# Designing a minibinder against an HK97 gp10 family phage protein

The target was an HK97 gp10 family phage protein from Actinoplanes, possibly a single domain of it.

Target sequence: MDELRIDTTEVGKLAAQIDHAVEVLPREIRAVVQRGAFNIKRDAQKRIGRGPYLPAYARSISYDSRETPTGAWAEIGPDKDRPQGPLGNILEYGSPGRAPIPHLAPALAAEAPRFEKALEDVVLKALGL

Starting binder sequence: SPNDPRFELINPGQGNEDPDRILIRLAVTVANVLHMMVDKLDEIRDVAARDGVPIEEAIRRVV

Modelled complex:
């Protein structure tokens, strides 16, 4: 009896889909990461707001993002080199005599489900599913 | 988990290069997103078995 023949057409198609996905995913991941970073920045700025003691802090919140050969990353937060930027930790967590004004943690929590869905959509599209 | 995308708030002294800086890090690799598909592929297989349909149709029903 001949050896069981496995249908190599479907395996070859899957391998091509994965090869294509690996080629396009870093750029697509970067786009998702950049949008997530922007959304978090905007949400954190809204949550902290502007007050008589914080005329510049919200504008200190910025992001940076990069594509790498294997994916992408971003960092979001107050820039310590901008006016009021160093206040971030005290504002988020409070101090003796100052109640916390959470803005970064809640912005991350609000974005997380949208970010995960966006990543899922990109990988499904890249695989042709 | 190293298999999952990272969504984390980094406080002072928690492994960033500037311990006085609070920041959020998003970090995602190709491996992370492909790993996310493991659960999706299991769901597609379960739908195909449950509904008695070809994989292509199960994909449409899940995705």
């Amino acid at each position: 009896m001949d050896e069981l023949r496995i249908d190599t057409t479907e395996v070859g198609k899957l391998a091509a889909q994965i090869d294509h996905a690996v080629e396009v995913l870093p750029r697509e991941i970067r786009a998702v990461v950049q949008r997530g970073a922007f959304n978090i920045k905007r949400d954190a700025q809204k949550r902290i707001g502007r007050g008589p003691y914080l005329p510049a802090y919200a504008r200190s919140i910025s992001y940076d993002s990069r594509e790498t050969p294997t994916g992408a990353w971003a960092e979001i937060g107050p820039d310590k080199d901008r006016p009021q930027g160093p206040l971030g930790n005290i504002l988020e967590y409070g101090s003796p005599g100052r109640a916390p004004i959470p803005h970064l943690a809640p912005a991350l929590a609000a974005e997380a489900p949208r970010f995960e869905k966006a990543l899922e959509d990109v990988v499904l599209k890249a695989l042709g599913l | 988990s190293p298999n999952d995308p990272r969504f984390e708030l980094i406080n002072p002294g928690q492994g960033n290069e500037d311990p006085d800086r609070i920041l959020i890090r998003l970090a995602v690799t190709v491996a992370n997103v492909l790993h996310m598909m493991v659960d999706k592929l299991d769901e597609i297989r379960d739908v195909a078995a449950r509904d008695g349909v070809p994989i292509e149709e199960a994909i449409r029903r899940v995705v």

All structures and binding effects described here are model predictions, not experimental findings.

## The binder's strands

In trial 1, L9W, P12S and D18E were predicted to leave binding unchanged from the reference, the best design so far and at this point the starting binder. In the first strand, Leu9 had touched the target's Ala105, while the larger Trp9 also reached Glu92, Tyr93 and Leu104 and hydrogen-bonded to Tyr93. In the adjoining loop, Ser12 lost contact with target Asn89, and Glu18 gave up the salt bridge to target Lys80. Gains and losses may have cancelled.

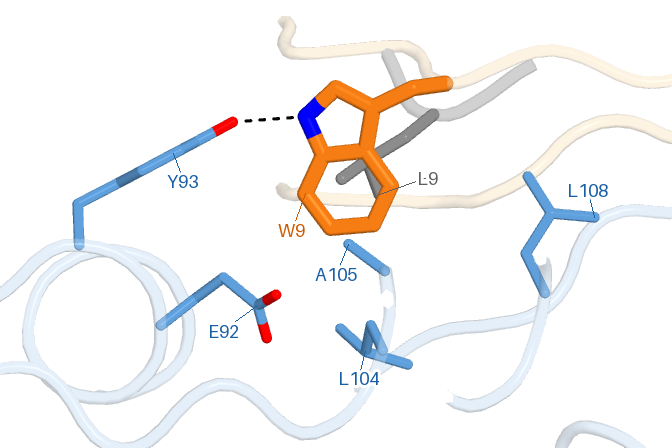
L9W beside target Glu92, Tyr93, Leu104 and Ala105, with the old side chain gray, the new one orange and target residues blue. In every panel, a dashed line is a polar contact in that particular model; only those that persist from model to model count as bonds in the text.

For trial 2, our model estimated that P12N, L26V and V28I did not change binding. In the second strand, the shorter Val26 lost the target's Gly36, Ile40 and Ile76 but kept Phe115. Ile28 made the same contacts as valine, and Asn12 only grazed target Asn89. The backbone hydrogen bonds pairing this strand with target Ala72 and Ala74 survived, which may explain the tolerance.

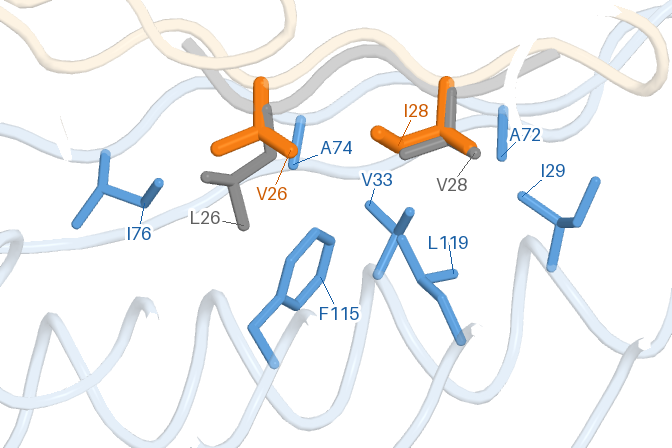
V28I and L26V near target Ile29, Val33, Ala72, Ala74, Phe115 and Leu119.

In silico, I24V in trial 3 did not alter affinity. Like isoleucine, Val24 lay against the target's Ile40, Ile76, Leu104 and Leu108 and kept a backbone hydrogen bond to Ile76. Both side chains are hydrophobic and beta-branched, a shape well suited to strands, and the extra carbon appeared dispensable.

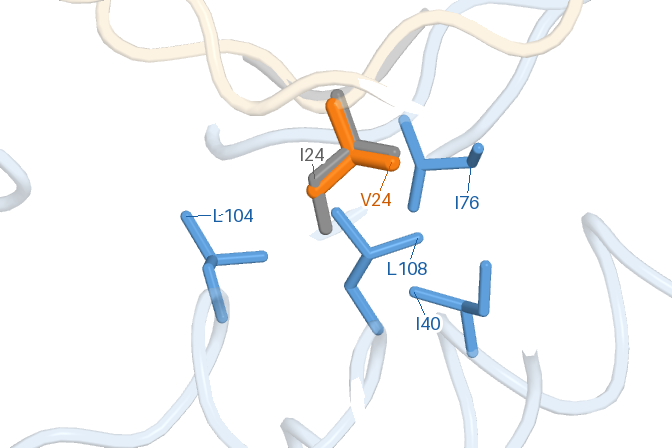
I24V among target Ile40, Ile76, Leu104 and Leu108.

Trial 4 combined L23Y, R25Y and V28M, with no predicted effect on binding. Tyr23 stayed against the target's Glu75, and Tyr25 settled on Trp73 and Glu75, where arginine had made little contact. Met28 kept target Phe115 and Leu119 but lost Ile29 and Val33, possibly offsetting the new packing.

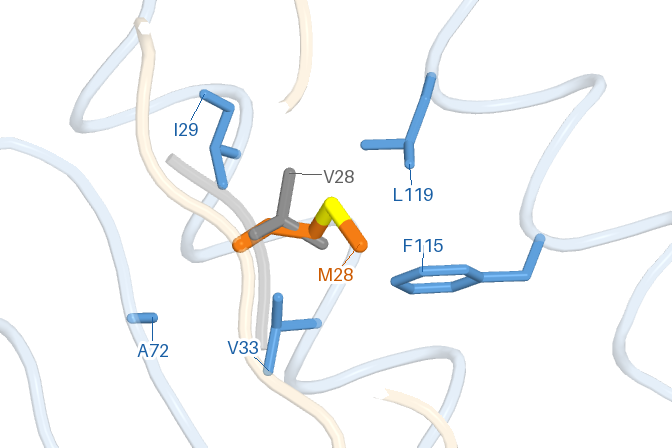
V28M near target Ile29, Val33, Phe115 and Leu119.

Our model estimated that I22L, A27G and M37F, in trial 5, diminished binding. Just before the second strand, Leu22 kept most of isoleucine's contacts but no longer packed against target Asn89. Gly27, like alanine, scarcely met the target, and Phe37 in the first helix added target Leu127. Meanwhile the binder's Ile24 and Leu26 both lost target Ile40. A flexible glycine may have loosened the strand, although no change was tested alone.

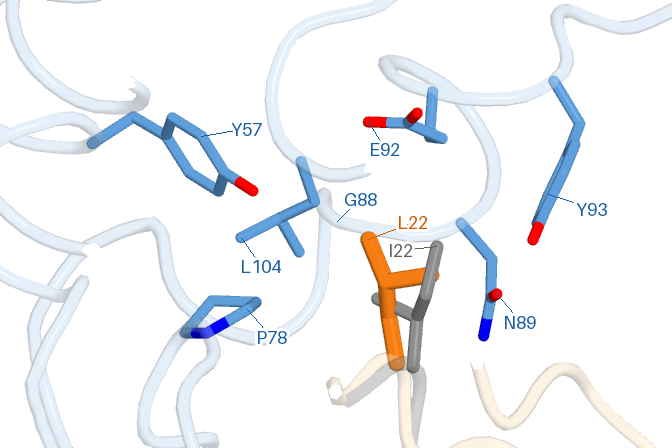
I22L beside target Pro78, Gly88, Asn89, Glu92, Tyr93 and Leu104.

## The loop and the first helix

In silico, D18E alone in trial 6 left affinity where it was. Asp18 in the loop had formed a salt bridge with the target's Lys80, whereas the longer Glu18 found no lasting partner. That bridge probably contributed little, as is common for ion pairs exposed to water.

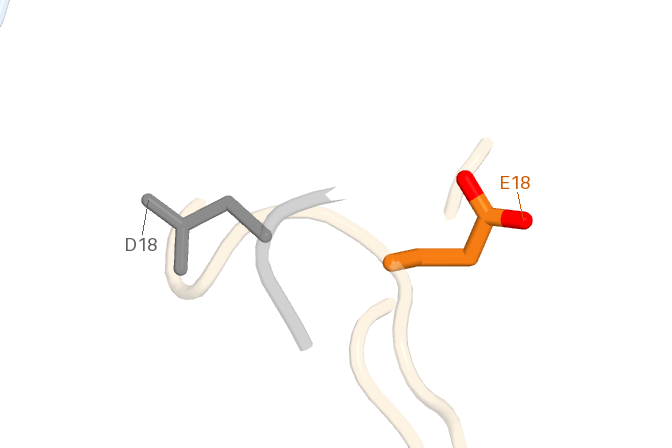
D18E, with the old binder laid onto the new pose and no target residue near enough to draw.

In trial 7, V30T was predicted to leave binding unchanged. At the start of the first helix, Val30 had touched the target's Leu25 and Pro26. Thr30 traded Pro26 for target Val22 and added a hydrogen bond to the backbone of target Thr70. The site seemed to accept a polar group that had a partner.

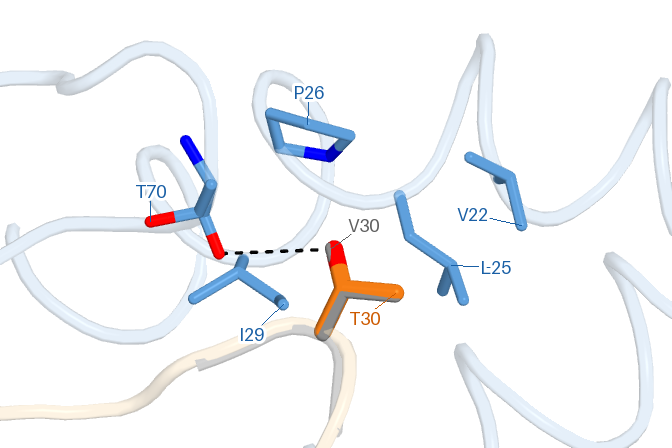
V30T near target Val22, Leu25, Pro26 and Thr70.

For trial 8, our model estimated that I24R, V33A and K40R greatly diminished binding. No reliable complex emerged, so the new contacts were unknown. Arg24 would have pushed a charge into the hydrophobic patch around target Ile76 and Leu108, a plausible cause. However, Ala33 also shortened a side chain that had met target Leu25, Ile29, Leu119 and Val123, and Arg40 replaced the lysine paired with target Glu120.

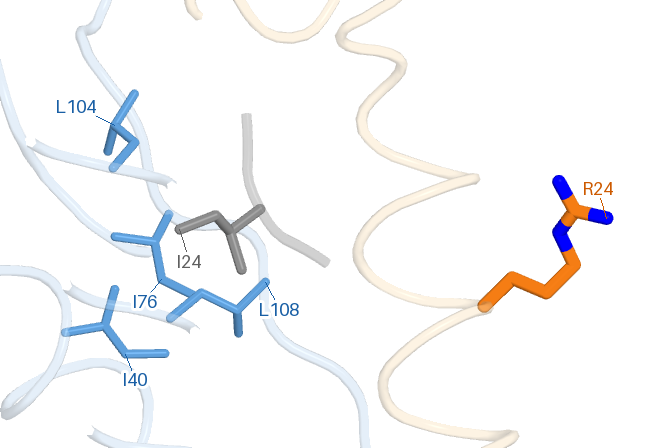
I24R laid onto the earlier design's pose, among target Ile40, Ile76, Leu104 and Leu108.

In silico, trial 9's D18E, V33I and L34F did not alter affinity. Glu18 again missed target Lys80. Ile33 kept the target's Ile29, Leu119 and Val123 but lost Leu25, which Phe34 touched just as leucine had. This face of the helix apparently tolerated some extra hydrophobic bulk.

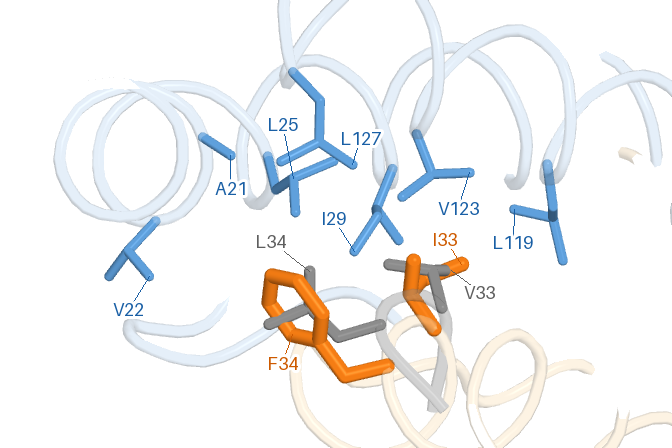
V33I and L34F near target Leu25, Ile29, Leu119 and Val123.

## The paired strand and the neighboring helix

In trial 10, L23Y was predicted to strengthen binding, and this design became the reference. Tyr23 rested on the target's Glu75 as leucine had, while the binder's Phe7 shifted from target Glu116 to Glu111. The contacts hardly explained the gain, though tyrosine's preference for strands may have helped. The same change had brought no net benefit in trial 4, where its companions perhaps masked it.

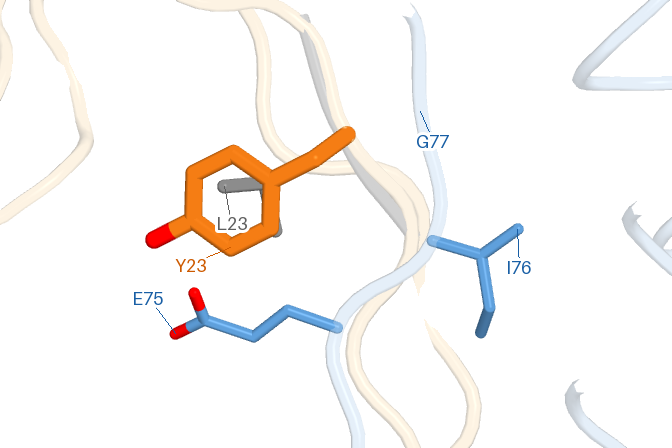
L23Y beside target Glu75, Ile76 and Gly77.

Our model estimated that L26W, V33M and K40N, in trial 11, sharply diminished binding, and it could not place the binder reliably. Leu26 had fitted among the target's Gly36, Ala37, Ile40, Ile76 and Phe115, a space that may have been too small for tryptophan. Met33 also altered the helix's hydrophobic face, and neutral Asn40 could not form a salt bridge with target Glu120. Any of these could have contributed.

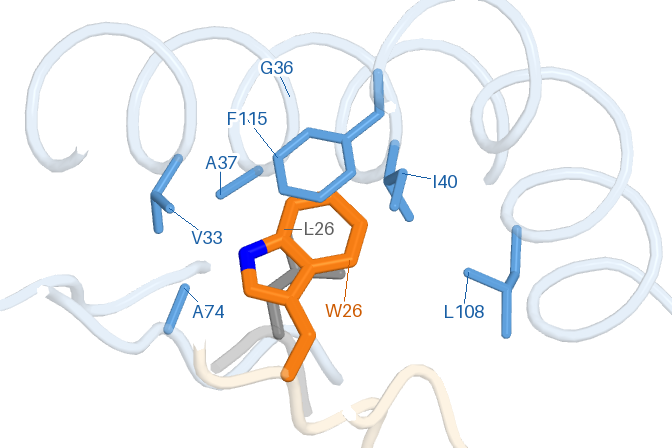
L26W among target Val33, Gly36, Ala37, Ile40 and Phe115.

In silico, L9K, I24F and V33L in trial 12 lowered affinity considerably. Lys9 lost target Ala105, and Leu33 lost target Leu25. Phe24 kept its backbone hydrogen bond but moved its packing off the target's Ile40 and Ile76 toward Ala105, suggesting that the ring fitted poorly. Still, this trial shared a feature with trials 8 and 11: each replaced the binder's Val33 with a residue lacking a beta branch, so that position could also have mattered.

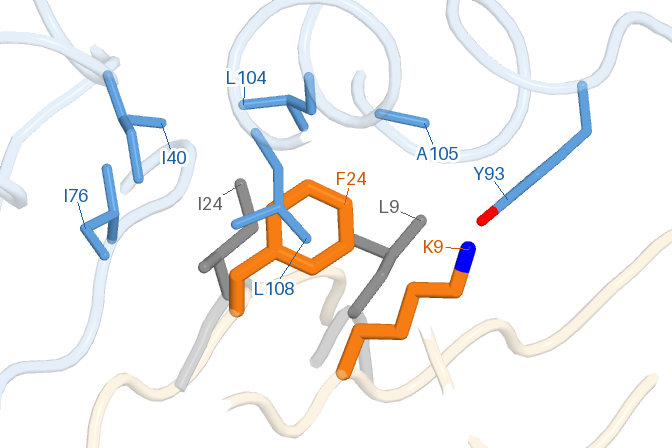
I24F and L9K near target Ile40, Ile76, Leu104, Ala105 and Leu108.

In trial 13, D42N was predicted to strengthen binding, and it joined L23Y in the reference. Neither Asp42 nor Asn42, in the first helix, made steady contact with the target, and the binder's Phe7 lost target Glu111. The contacts offered no explanation; removing a negative charge may have acted indirectly.

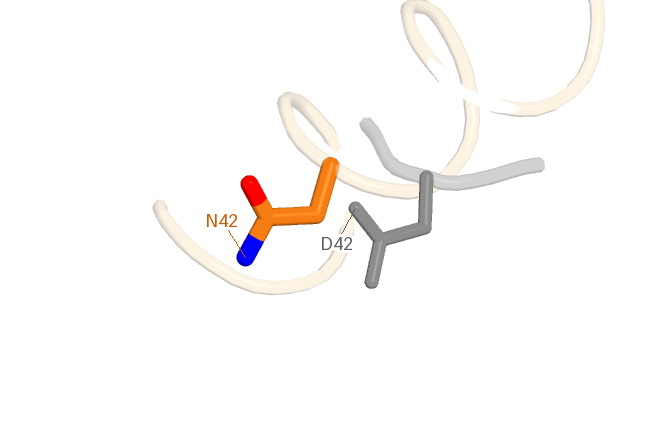
D42N, with no target residue near enough to draw.

For trial 14, our model estimated that V30F did not change binding. Phe30 kept valine's contacts and spread onto the target's Ile29, Pro69 and Gly71. Since threonine had fared similarly, this position appeared permissive, and covering more surface did not in itself help.

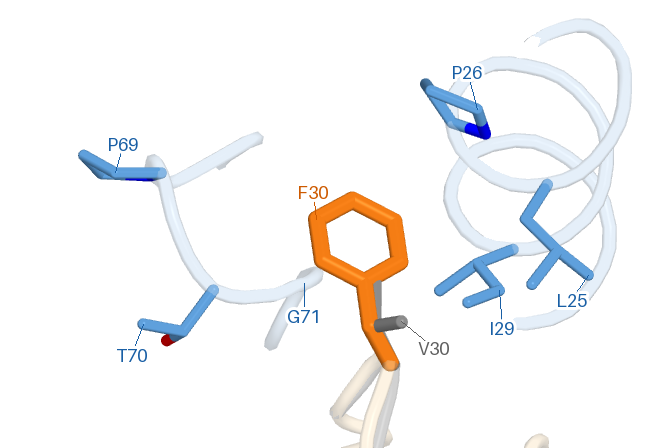
V30F against target Leu25, Pro26, Ile29, Pro69, Thr70 and Gly71.

## The strands and their connecting loop

In silico, F7L, N11T and L26V in trial 15 did not alter affinity. Leu7 matched phenylalanine's contacts with the target's Leu108, Ala112 and Phe115, so an aromatic ring seemed unnecessary. Thr11 still touched target Tyr93 but lost the hydrogen bond. Val26 again withdrew from target Ile40 and Ile76, while holding Phe115 and reaching Val33.

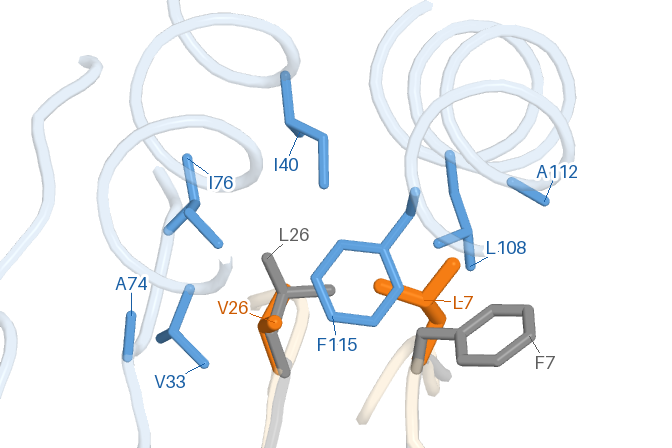
L26V and F7L near target Val33, Ile40, Leu108, Ala112 and Phe115.

In trial 16, P12S was predicted to leave binding unchanged. Pro12 had leaned on the target's Asn89, and Ser12 hydrogen-bonded to it instead. Serine had made no such bond in trial 1, suggesting an easily lost, minor interaction.

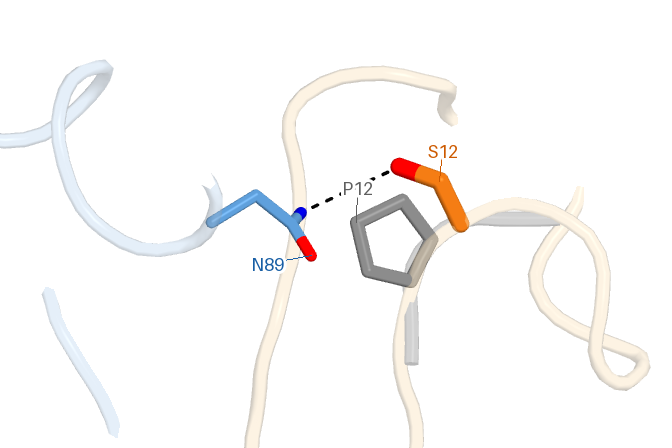
P12S beside target Asn89.

Our model estimated that E17D, L26I and A27E, in trial 17, boosted binding, and all three entered the reference. Glu17 had lain near the like-charged target Glu75, and the shorter Asp17 no longer did. Ile26 kept most of leucine's contacts, exchanging target Ala37 for Val33. Glu27 packed against target Trp73, which alanine had only brushed, and the binder's Phe7 gained target Ile40 and Glu111. Reduced repulsion and better packing were both plausible, but no change could be credited individually.

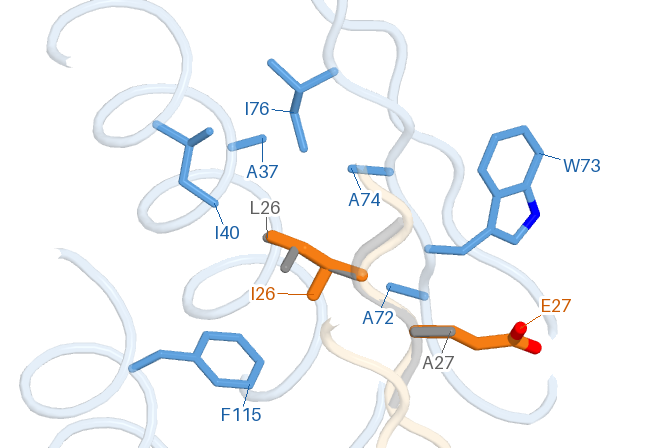
L26I and A27E near target Ala37, Ile40, Trp73, Ile76 and Phe115.

In silico, R25F in trial 18 did not alter affinity. Phe25 touched the target's Trp73 and Glu75 as arginine had, but without the salt bridge to Glu75, while the binder's Ile26 shifted off target Ile40 and Phe115. Aromatic packing may have compensated for these losses.

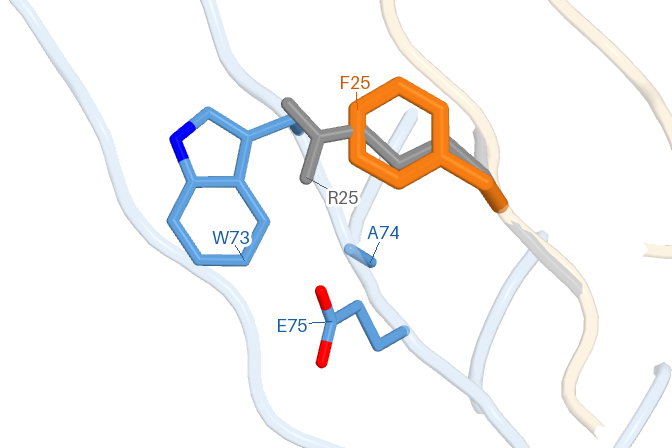
R25F beside target Trp73, Ala74 and Glu75.

## The whole interface

The best design came from trial 17 and carried E17D, L23Y, L26I, A27E and D42N. It was predicted to bind far better than the starting binder, with a confidently modelled interface.

Final binder sequence: SPNDPRFELINPGQGNDDPDRIYIRIEVTVANVLHMMVDKLNEIRDVAARDGVPIEEAIRRVV

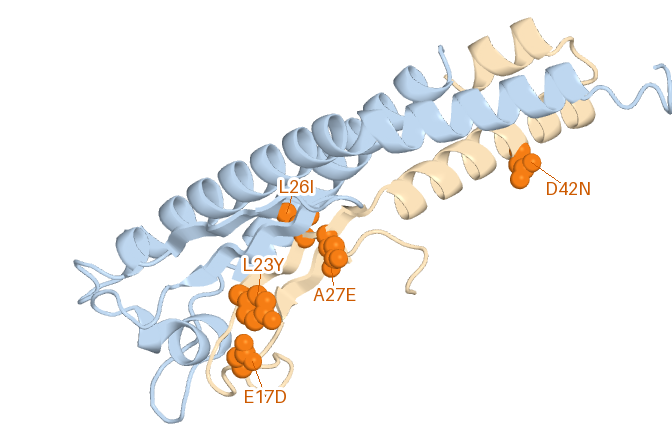
The final complex, with the target pale blue, the binder pale orange and side chains differing from the start as orange spheres.

The predictions favored a binder strand whose positions 24, 26 and 28 paired through their backbones with the target's Ile76, Ala74 and Ala72. These positions suited modest hydrophobic side chains: isoleucine or valine at 24 and 28, and isoleucine at 26, with leucine or valine tolerated. Between them, the favored design placed Tyr23, Arg25 and Glu27 over target Glu75 and Trp73.

Hydrophobic binder residues flanked this strand: Ile22 near target Tyr93 and Leu104, phenylalanine or leucine at 7 near target Phe115, and valine or isoleucine at 33 near target Ile29. The models also preferred asparagine to aspartate at binder position 42, while positions 12, 18 and 30 were permissive.

The predictions argued against charge or a large ring at binder position 24, tryptophan at 26, glycine at 27, residues without a beta branch at 33, and replacing Lys40. Each was tested only alongside other changes, so these warnings remained tentative.